User: An arginine on a helix, with several glutamates nearby, marks this site on the NUDIX-family ADP-ribose pyrophosphatase YjhB from Roseobacteraceae. What does a nanobody need to fit it?

The target: MAVSYPRIGALAVVLDGDSVLLVRRAAHKPDAGLWGFPGGHVEPGETVHAAAARELLEETCLCATPVETLTHLDLIRHDAEGTLLFHYLLVAVRCATPVGTLAACDDAAEAAWHPVDHVLRGALPLSRDVDTVLRRALER

The starting nanobody: EVQLVESGGGLVQPGRSLTLSCAASGFTDDSYVMGWYRQAPGKQRELVAAIKRQKKHYADSVKGRFTISRDNAKNSIYLQMNSLRPEDTALYYCAAIDGYIGALYWGQGTQVTVSS

The predicted pose of the binder on its target:
């Protein structure tokens, strides 16, 4: 089905020491096997900060406090026939002071802390722009 | 000021049940996520269960034994804990994520001890 209008998503960017929190999509999902930030749709009545905190909990079982918007991304993808598959404004939110024991929850196949240098040197199969967002978080 | 108050903890034998309650006050509406975390001595605090509206999440270690529920009229959540095991012994905390700013709030905790 063609996308009829852009949607808003929130990403939770969590750093702990020299590591960043990423999730890997389950088999049979778009981007299966790729690592990216926890995140999902902003729900009606929800700010992007609240959405980032909620998606973090739902996908990783961790709570963290949203502290700033880092950047936004225009995520636009087409299929081979040129049909628009999805169109998102993704807002990346830095979340601090994570609490809890990390576990993959909901739709995530895996959740793990990855060394920042592994992510930046391309040692992981990443969703598009993960490295760009991570670099923005590190400049702060 | 937001406050979360837990109750219902105690000492119980393995295989028995307990119900925990958490009352929330100071929120301006009901668009917040609430949940239960627990912390055993020497361990990190871990998620037990969470709820927003009717969507529920459970830690694998408690699925099928624990049930979270919510009473919006009382701004309260409950944790029904069945088939309790010694490894469920912990200080149980109520937590909430505000739906507007995403602020995280914690209660003071209620102790659950499962022992023969």
């Amino acid at each position: 089905m063609a996308v009829s209008y852009p949607r808003i998503g929130a990403l939770a960017v969590v750093l702990d020491g020299d590591s960043v929190l990423l999730v890997r999509r389950a088999a049979h999902k778009p981007d299966a096997g790729l690592w990216g930030f926890p995140g999902g749709h902003v729900e009606p009545g929800e700010t992007v900060h609240a959405a980032a905190a909620r998606e973090l909990l739902e996908e990783t079982c961790l709570c963290a406090t949203p502290v700033e918007t880092l950047t936004h991304l225009d995520l636009i993808r087409h299929d081979a026939e040129g049909t628009l598959l999805f169109h998102y404004l993704l807002v990346a939110v830095r979340c601090a002071t994570p609490v809890g024991t990390l576990a993959a929850c909901d739709d995530a196949a895996e959740a793990a802390w990855h060394p920042v240098d592994h992510v930046l040197r391309g040692a992981l199969p990443l969703s598009r722009d993960v490295d760009t967002v991570l670099r923005r978080a590190l400049e702060r | 000021e937001v406050q979360l108050v837990e109750s219902g903890g105690g000492l119980v034998q393995p295989g028995r049940s307990l119900t925990l309650s958490c009352a929330a006050s100071g929120f301006t509406d009901d668009s917040y996520v609430m949940g239960w975390y627990r912390q055993a001595p020497g361990k990190q605090r871990e998620l037990v269960a969470a709820i927003k509206r009717q969507k529920k999440h459970y830690a694998d270690s408690v699925k099928g034994r624990f049930t979270i529920s919510r009473d919006n009229a009382k701004n309260s959540i409950y944790l029904q804990m069945n088939s309790l095991r010694p490894e469920d012994t912990a200080l149980y905390y109520c937590a909430a994520i505000d739906g507007y700013i995403g602020a995280l709030y914690w209660g003071q905790g209620t102790q659950v001890t499962v022992s023969s």

Model: Every structure and outcome here is computed, and none is measured. That arginine is the target's R54. The binder's V33 and K52 lie against it, while its K52 and K55 form salt bridges with the surrounding acidic residues. The binder's CDR3 meets the target's T47, A53 and L57, and its framework reaches the target's C61, C63, V99 and T101. Each step is compared with the parent, meaning the best design so far.

User: What does V33->D do in the binder's CDR1?

Model: It ranks far lower. Valine rests against the target's R54, but with aspartate the binder has no reliable placement. Although an acid might seem a natural partner for arginine, the cost of burying its charge probably outweighs any attraction.

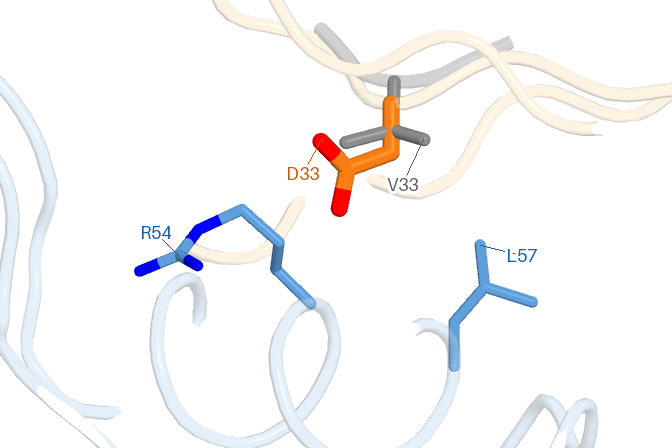
V33->D laid onto the parent's pose near target R54 and L57, with the old side chain gray, the new one orange and target residues blue. Dashes in these pictures mark polar contacts in a single prediction; a bond that most other predictions lack is treated as absent in the text.

User: How about G102->A in CDR3?

Model: Computed binding goes down sharply. The glycine just grazes the target's A50, A53 and P66, and the alanine variant yields no trustworthy complex. There may be no room for even a methyl group.

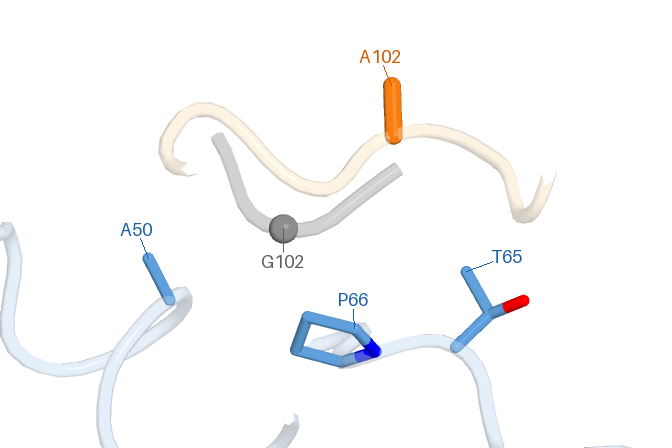
G102->A laid onto the parent's pose, beside target A50, T65 and P66.

User: And G102->P?

Model: This comes out far behind in the prediction too, with no dependable pose. Proline adds a ring where glycine sits close to the target, and it restricts the backbone, so either crowding or a changed loop shape could be responsible.

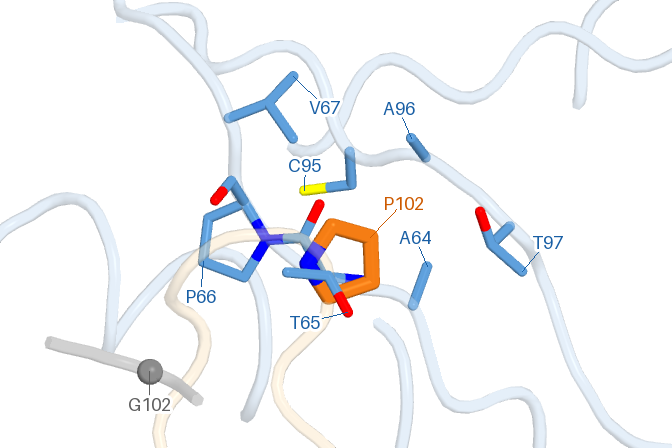
G102->P laid onto the parent's pose, with target residues including T65 and P66.

User: What happens with G99->E in the same loop?

Model: It is predicted to destabilize the complex greatly. The binder's G99 skims the target's G45, E46, T47 and A50, whereas the variant's placement is uncertain. Glutamate would bring both bulk and negative charge close to the target's E46.

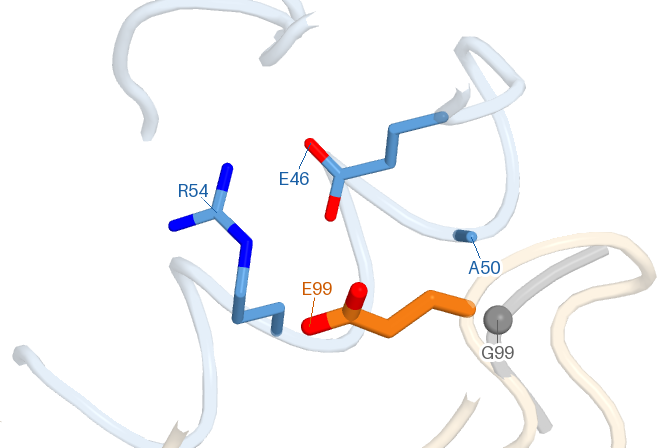
G99->E with target E46, A50 and R54.

User: Where does I101->P, also in CDR3, rank?

Model: About level with the parent, which stays. Isoleucine only brushes the target's T47, H49 and P66. In the variant, the binder's P101 and G99 gain backbone hydrogen bonds to T47 while its Y100 loses one, and its R45 gains one with the target's G100. The rearrangement brings no clear predicted benefit.

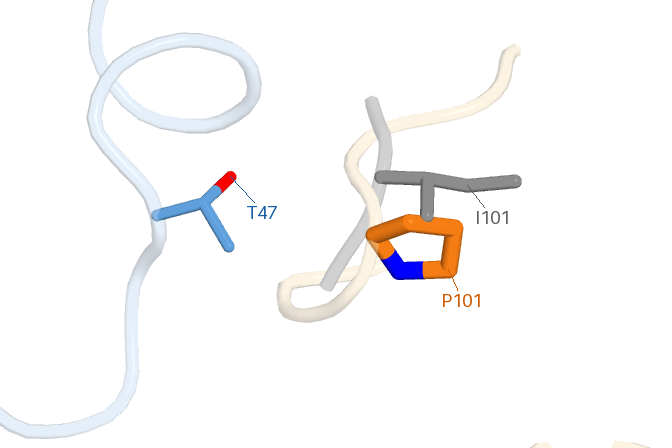
I101->P with target T47.

User: What about H57->Y in CDR2?

Model: Computed binding is essentially unchanged, so the substitution is not kept. Histidine lies against the target's E58 and D106, and tyrosine retains only E58. That suggests this position can do without the D106 contact.

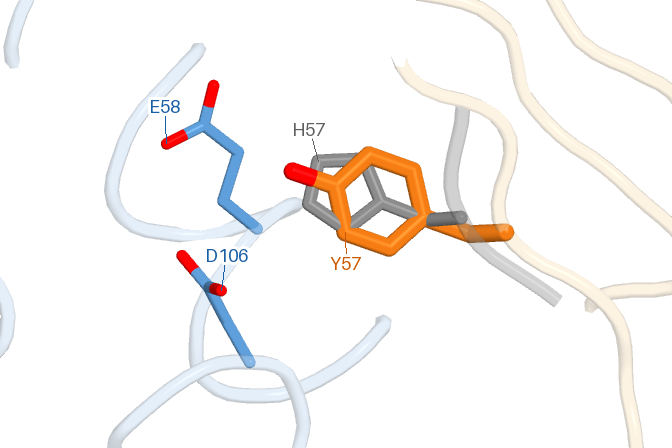
H57->Y with target E58 and D106.

User: How does G102->S fare?

Model: It ranks far below the parent. Glycine's light contact with the target's A50, A53 and P66 gives way to an unresolved binding mode. Serine is small and can form hydrogen bonds, but apparently neither property is enough here.

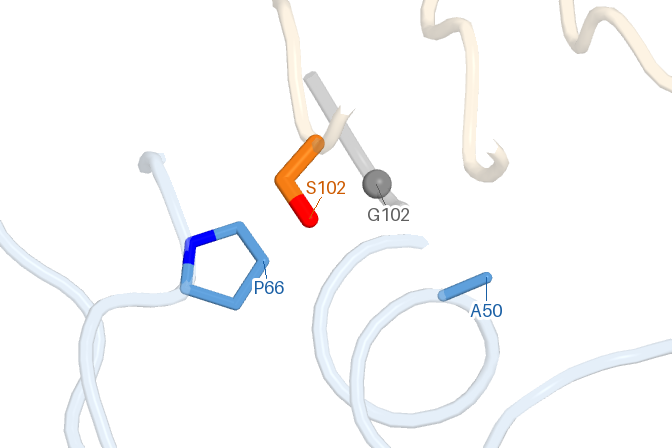
G102->S laid onto the parent's pose, near target A50 and P66.

User: And G99->Y?

Model: The variant falls far behind in the prediction and has no convincing pose. Tyrosine is uncharged, so repulsion alone cannot explain both results at this position. More likely, large side chains do not fit where glycine approaches the target's loop from G45 to T47.

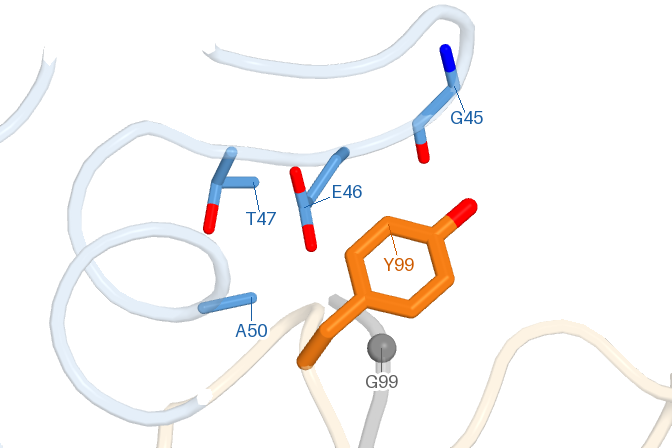
G99->Y laid onto the parent's pose, beside target G45, E46, T47 and A50.

User: What does K55->R do in CDR2?

Model: It ranks higher and becomes the parent. Lysine forms salt bridges with the target's E58 and D106, while arginine pairs with E58 and E43. Its broad, charged tip may span the two glutamates well enough to offset sitting near the target's positive R54.

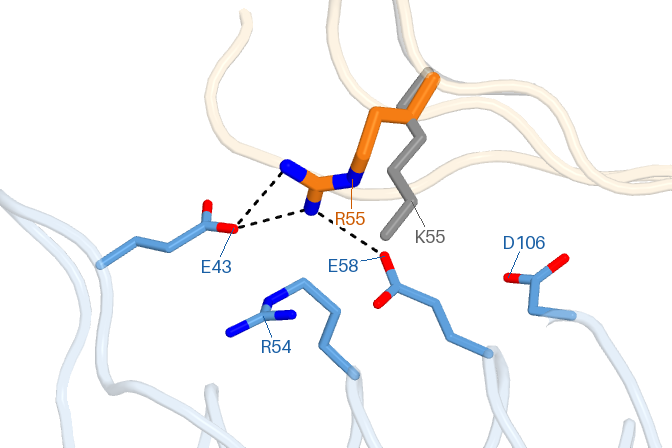
K55->R with target E43, R54, E58 and D106.

User: With the binder's R55 in place, what does G102->S give?

Model: Computed binding again goes down steeply. Glycine still sits lightly against the target's A50, A53 and P66, and the serine variant still cannot be placed reliably. The change in CDR2 does not appear to relax this constraint in CDR3.

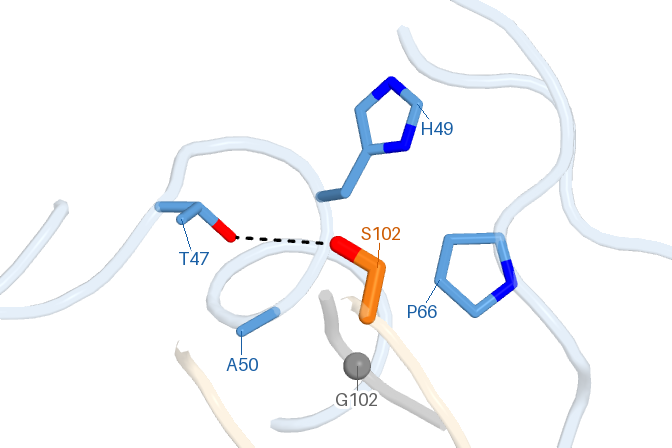
G102->S with target T47, H49, A50 and P66.

User: How does H57->K compare?

Model: It comes out ahead in the prediction and is carried forward with R55. In the parent, histidine touches the target's E58 and D106 and hydrogen-bonds to the latter. Lysine keeps E58 and trades D106 for C105. A flexible, positive side chain plausibly suits this acidic area, though it makes no salt bridge and the contacts do not fully explain the gain.

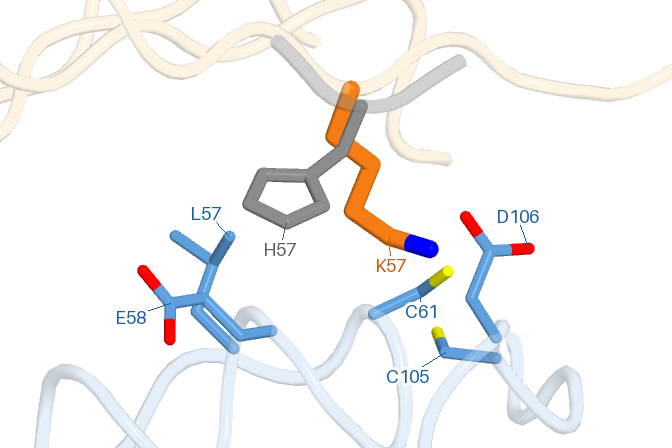
H57->K with target residues including E58, C105 and D106.

User: What is the result of G102->F?

Model: It is predicted to destabilize the complex severely, leaving no credible pose. In this parent, glycine grazes the target's H49, A50, A53 and P66. A phenyl ring probably cannot fit in a spot that does not accept alanine.

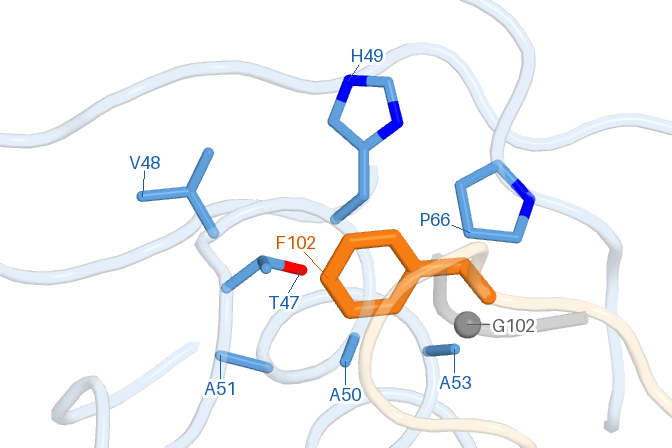
G102->F laid onto the parent's pose, with target residues including H49, A50, A53 and P66.

User: And next door, I101->F?

Model: This step ranks about the same, and isoleucine stays. It has only glancing contact with the target's T47, H49, A50 and P66, as phenylalanine does with H49 and P66. The binder's K57 gains a hydrogen bond to the backbone of the target's E58, with no evident payoff. The side chain at 101 seems to contribute little.

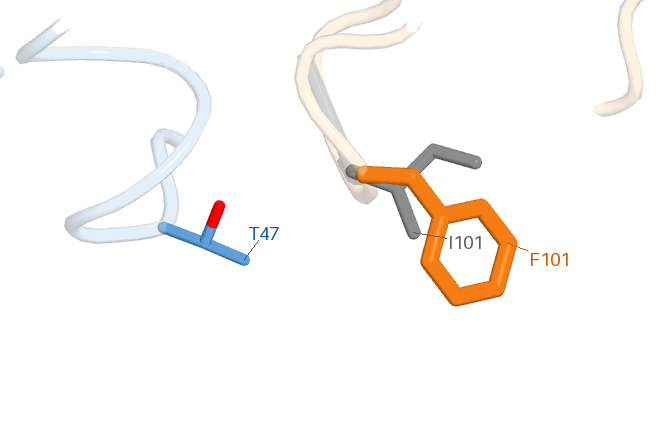
I101->F with target T47.

User: What about K52->N in CDR2?

Model: Computed binding goes down. Lysine forms salt bridges with the target's E43 and E46 and lies along R54 despite their like charges. The shorter asparagine hardly reaches E43, R54 and E58. Those losses probably explain the drop, even though the binder's K57 again bonds to the target's E58 backbone.

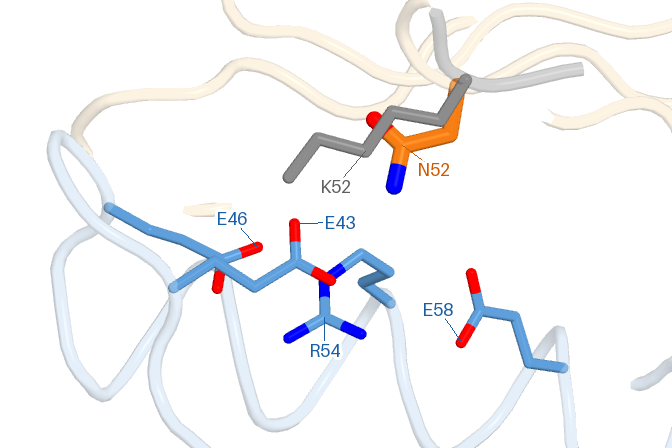
K52->N with target E43, E46, R54 and E58.

User: How does V33->I turn out?

Model: It comes out behind in the prediction. Both side chains rest on the target's R54, but the binder's G99 loses a backbone hydrogen bond that it makes with the target's T47 in this parent, while K57 gains its bond to the target's E58. The extra carbon may nudge CDR3 out of position.

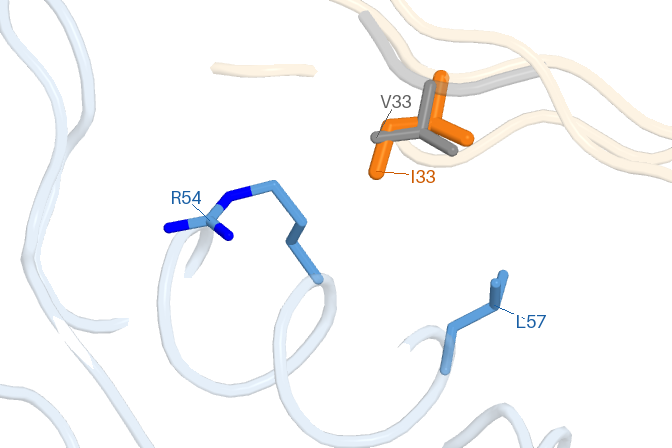
V33->I with target R54 and L57.

User: What does K52->F do?

Model: It ranks far higher and becomes the parent. Lysine's two salt bridges disappear, and the ring instead lies against the target's E43, E46 and R54. Elsewhere, the binder's R53 gains a hydrogen bond to the backbone of the target's P44, and its R45 loses contact with the target's V99.

Aromatic rings often pair well with arginine, and this one also removes a positive charge beside R54. Asparagine removes that charge too yet ranks lower, so the likely advantage is relieving repulsion while still covering the surface.

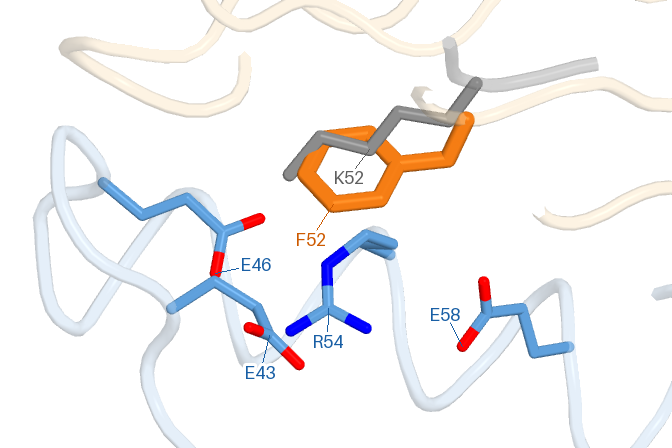
K52->F with target E43, E46, R54 and E58.

User: And Y100->Q in CDR3?

Model: Computed binding holds about steady, and tyrosine stays. Glutamine no longer leans on the target's T47 but preserves the backbone hydrogen bond to it, which suggests the ring adds little.

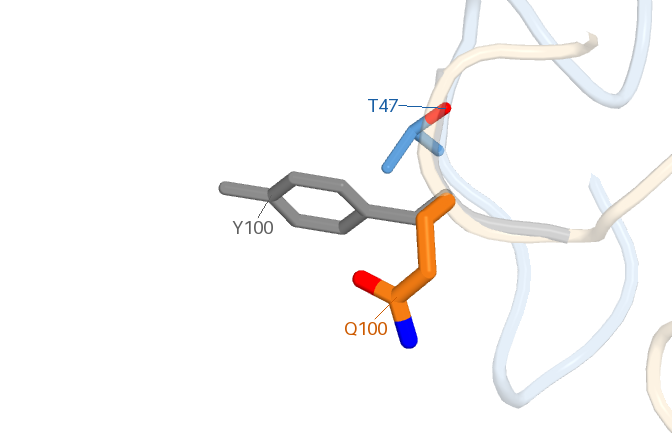
Y100->Q with target T47.

User: Which design ranks highest overall?

Model: The one carrying K52->F + K55->R + H57->K, which comes out far ahead of the start in the prediction and has a confidently modelled interface.

Its sequence: EVQLVESGGGLVQPGRSLTLSCAASGFTDDSYVMGWYRQAPGKQRELVAAIFRQRKKYADSVKGRFTISRDNAKNSIYLQMNSLRPEDTALYYCAAIDGYIGALYWGQGTQVTVSS

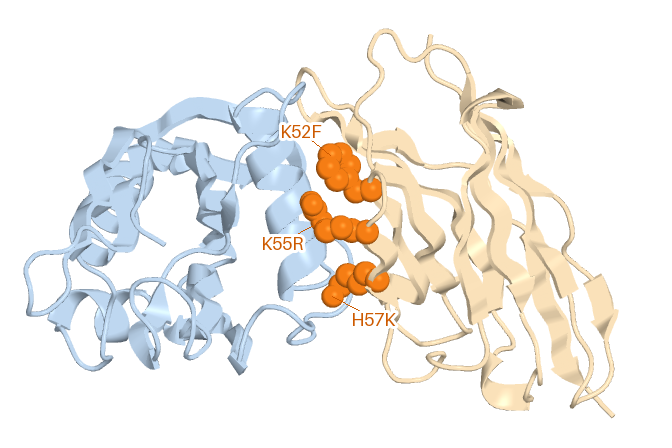
The whole final complex, with the target pale blue, the binder pale orange and the side chains of K52->F + K55->R + H57->K as orange spheres.

User: So what does this target want from a binder?

Model: Against the target's R54, the predictions favor uncharged, nonpolar side chains: phenylalanine at binder position 52 and a compact valine at 33. Positive charge is favored toward the acidic surroundings, with arginine at 55 bridging the target's E43 and E58, and lysine at 57 lying along E58. In the final model, the binder's K63 also pairs with the target's D106.

In CDR3, the predictions favor glycine at 99 and 102, probably because it lets the loop approach closely enough for the backbones of 99 and 100 to bond with the target's T47. Positions 100 and 101 tolerate the substitutions tried.

The rest of the modelled interface includes the binder's I97 on the target's A53 and L57, its Y37, L47 and L104 around the target's C61 and C63, and its R45 and W106 at the target's T101 and V99. No step varies these positions, so their preferences remain open.

The predictions argue against replacing either of those glycines, putting an acid or extra bulk at 33, or shortening 52 to a small polar side chain that leaves the target's R54 largely uncovered.